# Varying a minibinder against ribosomal protein bL9

The target is bacterial large ribosomal subunit protein bL9.

Target sequence: MKLILREDVEKLGDSGDIVEVRAGYGRNYLIPQGKAMMATDGALKQLDRIKEQAERRAELTIEAAQEMAERLETTSVTIPVSVGEDERIHGSVTNQDVAEALEQRDVTIDKRKISLDQDIKTLGEYTATVNLIGEIKPQIKVWVVKE

Starting binder: GYSDDEIEEIVDAMGAEFMFQYADEFLEEVEKSEKSVDNFISDFVDEKQDKIVSQFDVEFTDEERKTMNQMLWILAFYDLEALYKLNQRIKNNQ

Predicted complex (target, then binder):
């Protein structure tokens, strides 16, 4: 009988694997213990369709992230700050400041996905990395200017 | 009551919202081996079940709820597997 594993089962497979086992092992141990669920012929046909749709959704998600990355790599933001003597800034420039500046350019990014690449203590040009998804991590230019 | 086909349609309509919001956390946690795939998916299923109940104003029997949870588990698992494989191709193509 064919089963879908719900958890890793030693000597059999990993969570999500489709495995073939003797019927008694499946019906009397794996399924009642919650370690697997039945993969009937109807379910297997449905799973093929679900898998195809999942691949299409993953492709669309990655493509959308890649398009946003291209947009971000041509984007620069300007953060006006107060400065004291010697052009040292008062306070700090944070990922929140970058997220707010991006919002003004109609780009909504969760501040937790933004990392400043440098320690910003003076006016100048800096960069920030936006962690969109997985390996898609574009950089943006950050201009720290006098208000 | 709801048929299995009706439950499947509700689950399919809700599944597409999952990928982007949770996918980055999933890719990081799988690399670190900090959380089992079943536990991660179980948290997702619990959240989506609550949203379906609230959004569609439905009351499910225990059997209907079990069917919905199995379908959500399968949907979430294959969405995450597809995303993981695609992200690995991007890494290897670098």
């Amino acid at each position: 009988m064919k089963l879908i594993l719900r958890e890793d089962v030693e000597k059999l497979g990993d969570s999500g694997d489709i495995v073939e086992v003797r019927a008694g092992y499946g019906r009397n141990y794996l399924i009642p213990q919650g370690k697997a669920m039945m993969a009937t012929d109807g379910a297997l046909k449905q799973l093929d369709r679900i898998k195809e749709q999942a691949e299409r959704r993953a492709e669309l998600t990655i493509e959308a992230a890649q398009e946003m990355a291209e947009r971000l790599e041509t984007t620069s933001v300007t953060i006006p700050v107060s400065v004291g003597e010697d052009e040292r800034i008062h306070g700090s420039v944070t990922n929140q400041d970058v997220a707010e500046a991006l919002e003004q350019r109609d780009v909504t990014i969760d501040k937790r996905k933004i990392s400043l690449d440098q320690d910003i203590k003076t006016l100048g040009e800096y960069t920030a990395t936006v962690n969109l998804i997985g390996e898609i991590k574009p950089q943006i230019k950050v201009w720290v200017v006098k208000e | 009551g709801y048929s299995d086909d009706e439950i499947e349609e509700i689950v399919d309509a809700m599944g597409a919202e999952f990928m982007f919001q949770y996918a980055d956390e999933f890719l990081e946690e799988v690399e670190k081996s900090e959380k089992s795939v079943d536990n991660f998916i179980s948290d997702f299923v619990d959240e989506k079940q609550d949203k379906i109940v609230s959004q569609f104003d439905v009351e499910f029997t225990d059997e209907e709820r079990k069917t919905m949870n199995q379908m959500l588990w399968i949907l979430a698992f294959y969405d995450l597997e597809a995303l993981y494989k695609l992200n690995q191709r991007i890494k290897n193509n670098q």

All structures and binding effects described here are computed predictions, and none has been measured.

## Helices 1 and 3 facing target R57 and E135

The predicted outcome of N87→H for engagement of the target is a large loss. In the starting design, our first reference, N87 on binder helix 3 rests against target G134 and E135 and hydrogen bonds to the E135 backbone. The bulkier histidine ring may fit this loop less easily, but the mutant cannot be placed reliably, so no contacts confirm that. N87 stays.

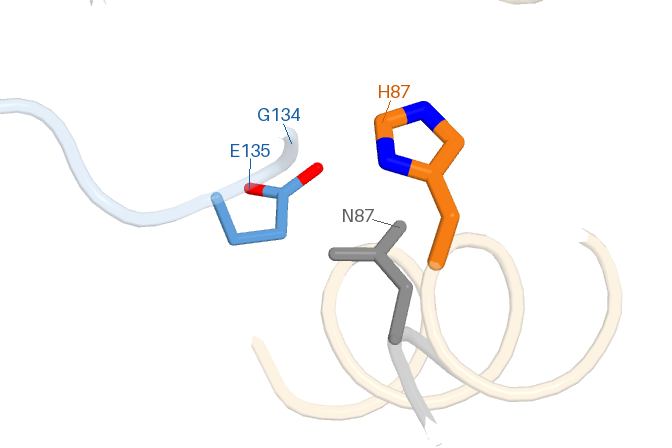
N87→H overlaid on the reference pose near target G134 and E135, with the old side chain gray, the new one orange and target residues blue. In every panel, a dashed line is a polar contact in that particular model; some don't hold up in repeat predictions, and the text doesn't count them.

With A16→W/M19→L in place, the binder is predicted to fall far short of the reference. On binder helix 1, A16 only grazes target R57, while M19 lies against target R57 and A58. The mutant has no dependable pose. Tryptophan may be too large here, or branched leucine may lack methionine's reach, and neither is kept.

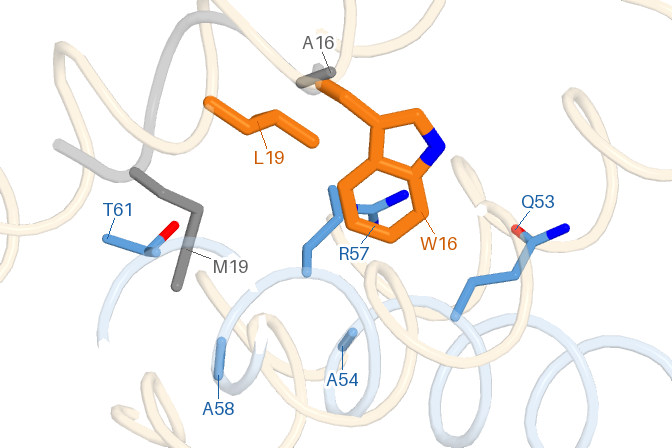
A16→W/M19→L overlaid on the reference pose beside target R57, A58 and T61.

If you make M19→D/A23→L, predicted binding drops steeply. Aspartate puts a short, charged group where methionine lay along the target helix, and leucine adds bulk where binder A23 just reaches target I133. Either could disturb helix 1, but with no reliable pose the cause stays open. The pair is dropped.

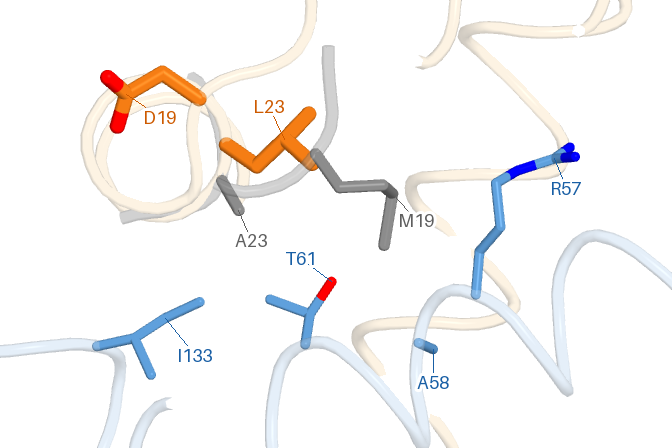
M19→D/A23→L overlaid on the reference pose near target R57, A58 and I133.

## Helix 1 along the target helix, and the E135 loop

With E8→F, the binder is predicted to hold the target more firmly. E8, early in binder helix 1, hydrogen bonds to target Q46, whereas phenylalanine nestles against target Q46, R49 and I50. Covering the isoleucine and the carbon stems of its neighbors probably repays more than an exposed hydrogen bond. Nearby, binder D5 picks up a bond to target Q46, and binder E9 forms a salt bridge with target R49. This mutant becomes the reference.

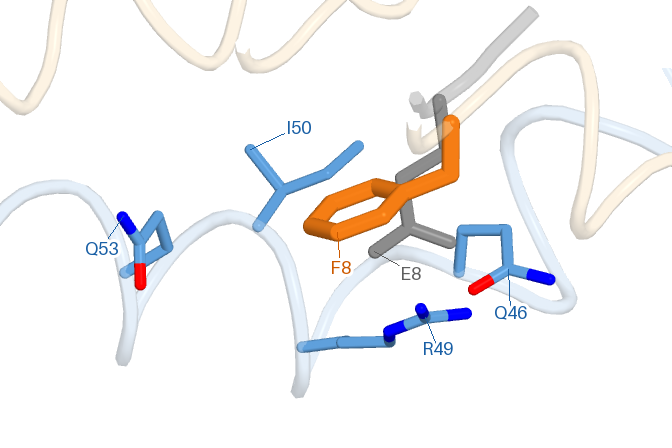
E8→F beside target Q46, R49 and I50, with the old binder overlaid on the new pose.

For A16→L, the predicted outcome is essentially no change. Leucine settles against target R57, and binder M19 and F20 gain contact with target T61. However, binder D12 loses its hydrogen bond to target Q53, and binder D46 its salt bridge to target R6. The gains and losses may cancel, and A16 stays.

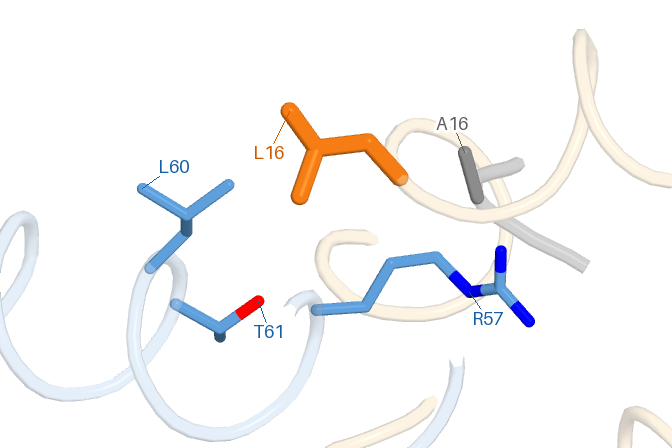
A16→L beside target R57, L60 and T61.

With N87→H in place, now alongside F8, the binder roughly matches the reference in predicted binding. Histidine keeps asparagine's contacts with target G134 and E135, including the backbone hydrogen bond. The same substitution is very costly in the starting design, so F8 seems to anchor the complex well enough to accommodate it. The reference retains N87.

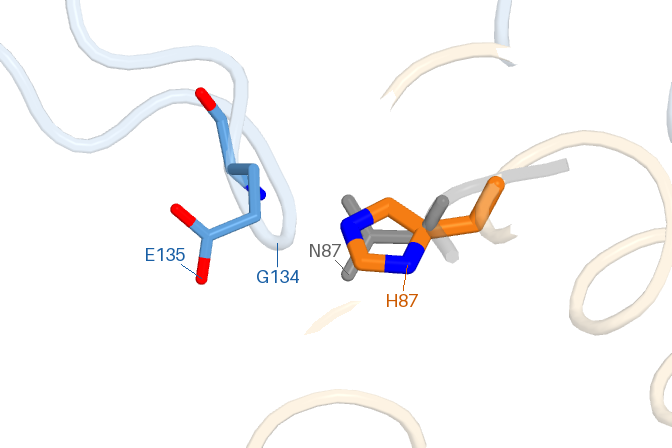
N87→H beside target G134 and E135.

If you make F8→P/N39→D, modelled binding goes down sharply. Proline removes the ring that covers target Q46, R49 and I50, and it lacks the backbone NH that a helix relies on. On binder helix 2, aspartate brings a negative charge near target E7. Both are plausible liabilities, but no trustworthy pose emerges to show what happens, and both are discarded.

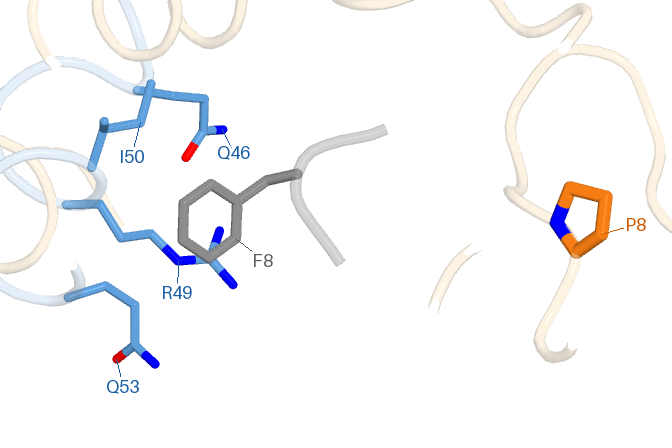
F8→P overlaid on the reference pose near target Q46, R49 and I50.

## Around target M38, E135 and R6

With Q70→Y/Y78→T, the binder is expected to hold the target less firmly. Q70 on binder helix 3 hydrogen bonds to the backbone of target M38 and T40 and to the T40 side chain. Tyrosine fills much the same site but makes none of these bonds. Meanwhile, the small threonine at binder position 78 touches target A54 in place of K51. Lost bonds or lost aromatic surface could explain the result, and the reference stands.

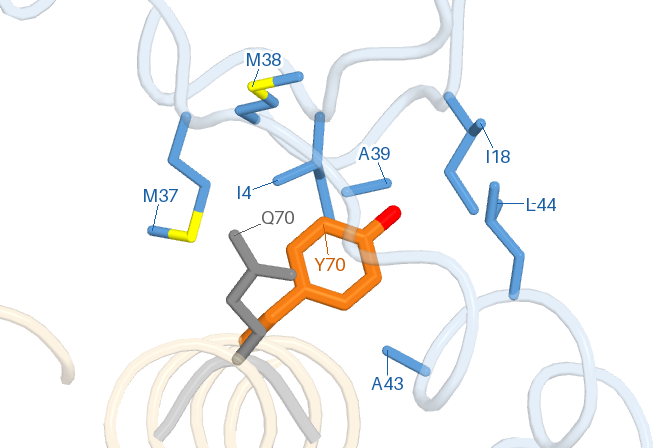
Q70→Y among target I4, M37, M38, A39 and A43.

The computed outcome of Q70→H is no appreciable change in engagement. Histidine preserves the hydrogen bonds to the backbone of target M38 and T40, although it gives up contact with target I4 and M37. This suggests that satisfying the backbone matters more here than covering the nearby hydrophobic residues. Q70 remains.

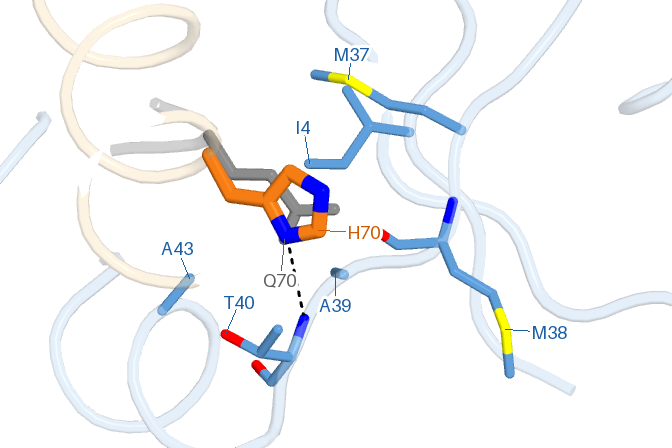
Q70→H beside target M38, A39 and T40.

With D4→N/N87→Q in place, the binder is predicted to underperform the reference. Binder position 4 touches target G42 either way. Glutamine at position 87 still lies against target G134 and E135 but misses the backbone hydrogen bond, perhaps because its extra methylene carries the amide too far. Binder E31 also comes close to the like charge of target E135. The blame cannot be assigned to one substitution, and neither is kept.

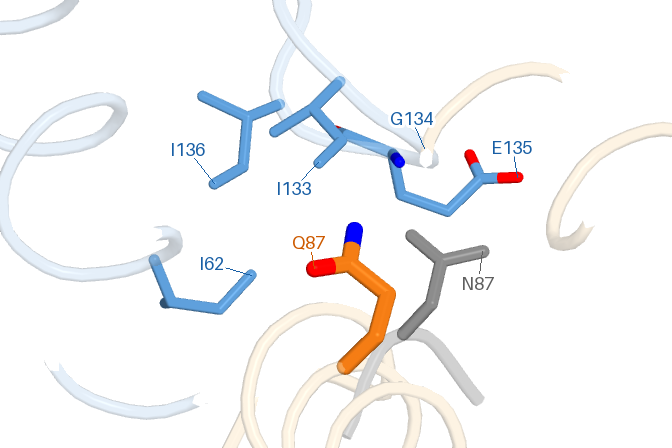
N87→Q beside target I133, G134, E135 and I136.

If you make D46→E, predicted binding stays put. Both acids form a salt bridge from binder helix 2 to target R6, whose long, flexible side chain can probably adjust to either length. The reference keeps D46.

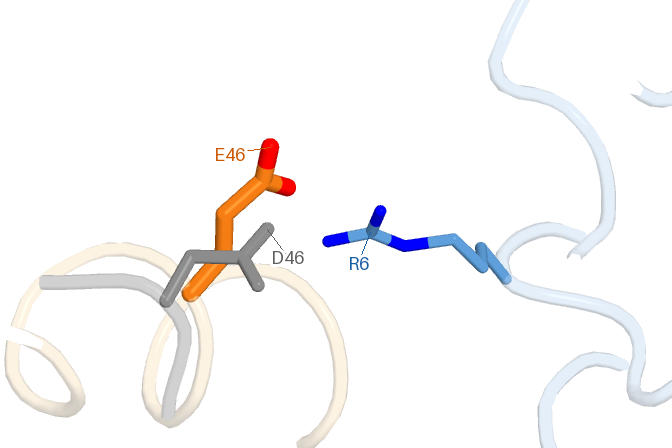
D46→E facing target R6.

## Beside target R57, G42 and K113

With G15→Y/T67→S, the modelled binder holds the target far less firmly. Tyrosine on helix 1 leans on target R57 and hydrogen bonds to it, while serine on helix 3 loses threonine's faint contact with target T40 and G42. Elsewhere, binder D4, D5 and F8 lose their respective contacts with target G42, Q46 and R49. The new ring may lever the start of helix 1 away, though its effect is not isolated. The pair is dropped.

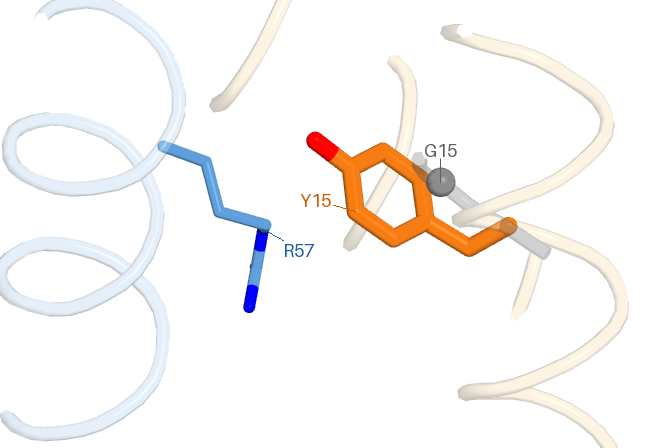
G15→Y beside target R57.

The predicted outcome of T67→W is about the same engagement as before. Tryptophan spreads over target G42 and A43, small residues that leave room for a ring. Yet binder D4 loses contact with target G42, and binder D5 and D12 lose their hydrogen bonds to target Q46 and Q53. Helix 3 appears to gain at the expense of helix 1, and T67 stays.

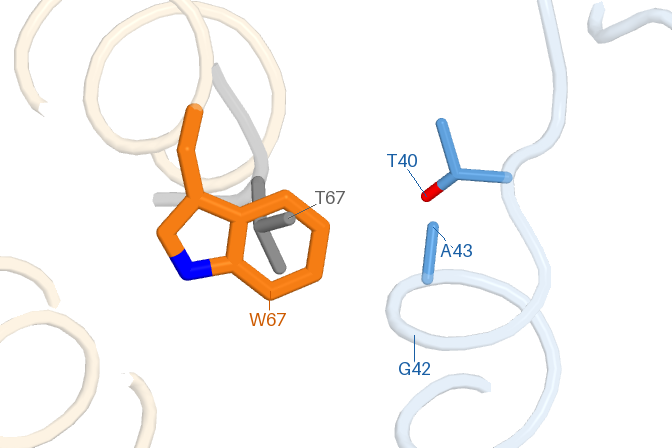
T67→W beside target T40, G42 and A43.

With D24→M/L27→S in place, the binder is computed to be level with the reference. Late in binder helix 1, D24 touches target I133, and L27 covers target I133 and G134. Methionine turns instead to target D110, and serine only brushes target K113, which now hydrogen bonds to the backbone of binder A23. This region seems able to trade one set of contacts for another. Neither substitution is carried forward.

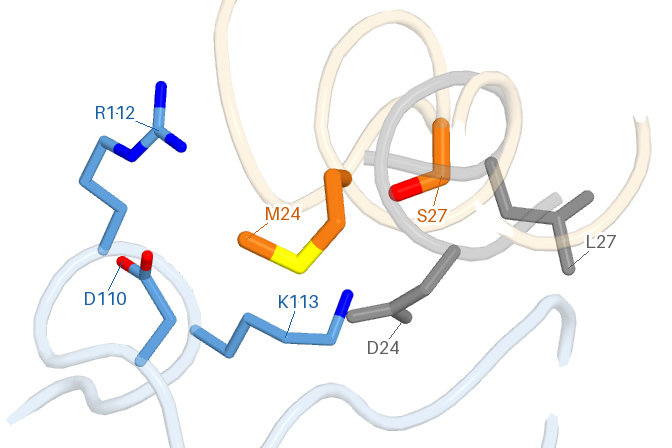
D24→M/L27→S near target D110, R112 and K113, with the old binder overlaid on the new pose.

## Around target I4, D8 and I133

If you make I74→Q, predicted binding goes up. I74 on binder helix 3 contacts target I4, L47 and I50. Glutamine keeps only I4, while binder Y78 takes over target L47 and I50. A polar residue is an unusual partner for this hydrophobic patch, so the benefit may come from shape: removing isoleucine's branch near the backbone could let the tyrosine settle in. This mutant becomes the reference.

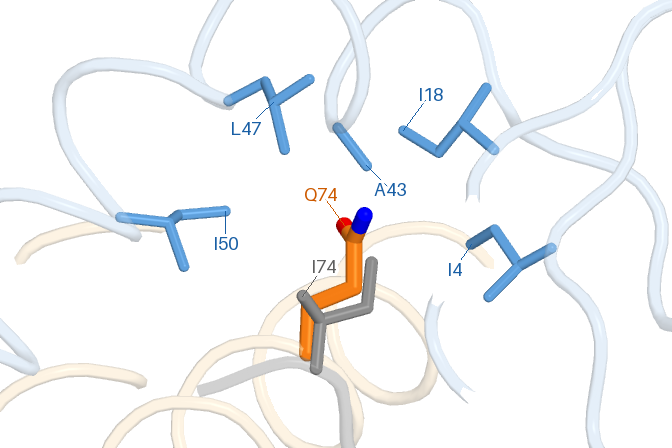
I74→Q among target I4, L47 and I50.

With D38→S/Q74→L, the binder is predicted to grip the target more firmly. D38 on binder helix 2 sits near the like charge of target D14. Serine removes that repulsion, hydrogen bonds to target D8 and rests against target S15. Leucine keeps the contact with target I4, offering a nonpolar surface without isoleucine's early branch. Either or both may supply the gain, and they enter the reference together.

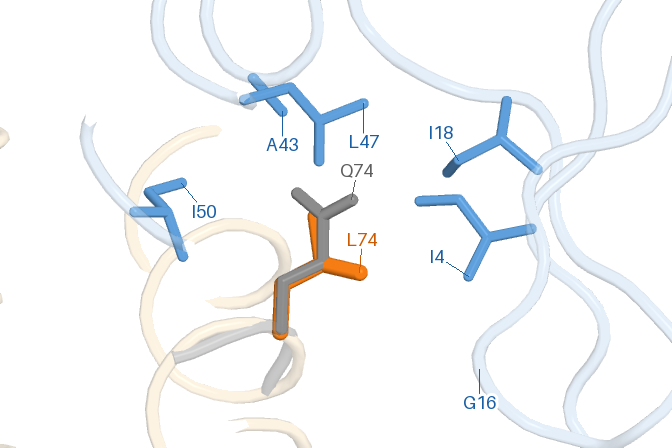
Q74→L among target I4, I18, L47 and I50.

The predicted outcome of G15→E/A23→I for engagement is a loss. Both small helix 1 residues give way to side chains that make fuller contact, glutamate with target R57 and isoleucine with target I133. In exchange, binder M19 loses target R57, and binder D24 loses both target I133 and its hydrogen bond to the target G134 backbone. The larger residues seem to displace their neighbors, and neither is kept.

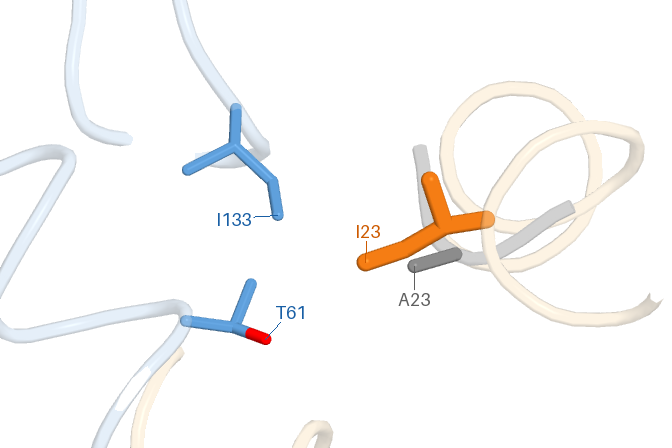
A23→I near target T61 and I133.

## The whole interface

The best design carries E8→F/D38→S/I74→L and is predicted to bind far better than the start.

Final binder: GYSDDEIFEIVDAMGAEFMFQYADEFLEEVEKSEKSVSNFISDFVDEKQDKIVSQFDVEFTDEERKTMNQMLWLLAFYDLEALYKLNQRIKNNQ

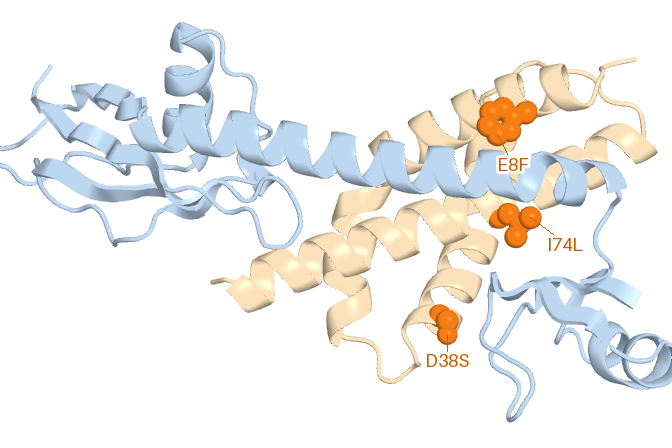
The final complex, with the target pale blue, the binder pale orange and the side chains changed by E8→F/D38→S/I74→L as orange spheres.

On binder helix 1, the predictions favor an aromatic ring at position 8, lying against target R49, I50 and Q53. Acidic D5, D12 and D24 accompany it, pairing with target R49, R57 and K113 respectively. On helix 2, they favor a small, neutral hydrogen bonding residue at position 38, near target D8 and D14, although serine is only tested together with L74. Either acid at binder position 46 serves target R6.

On helix 3, the favored arrangement has a residue at position 70 that bonds to the backbone of target M38 and T40, leucine at 74 against target I4, and Y78 free to cover target L47, I50 and K51. Asparagine at binder position 87 reaches the backbone of target E135, as does histidine once F8 is present.

The predictions argue against proline at binder position 8, acids facing the target's acidic loop, added bulk at binder positions 15 and 23, and replacing binder M19, though each warning rests on paired substitutions. Larger side chains that win a local contact while costing their neighbors hydrogen bonds tend to bring no predicted benefit.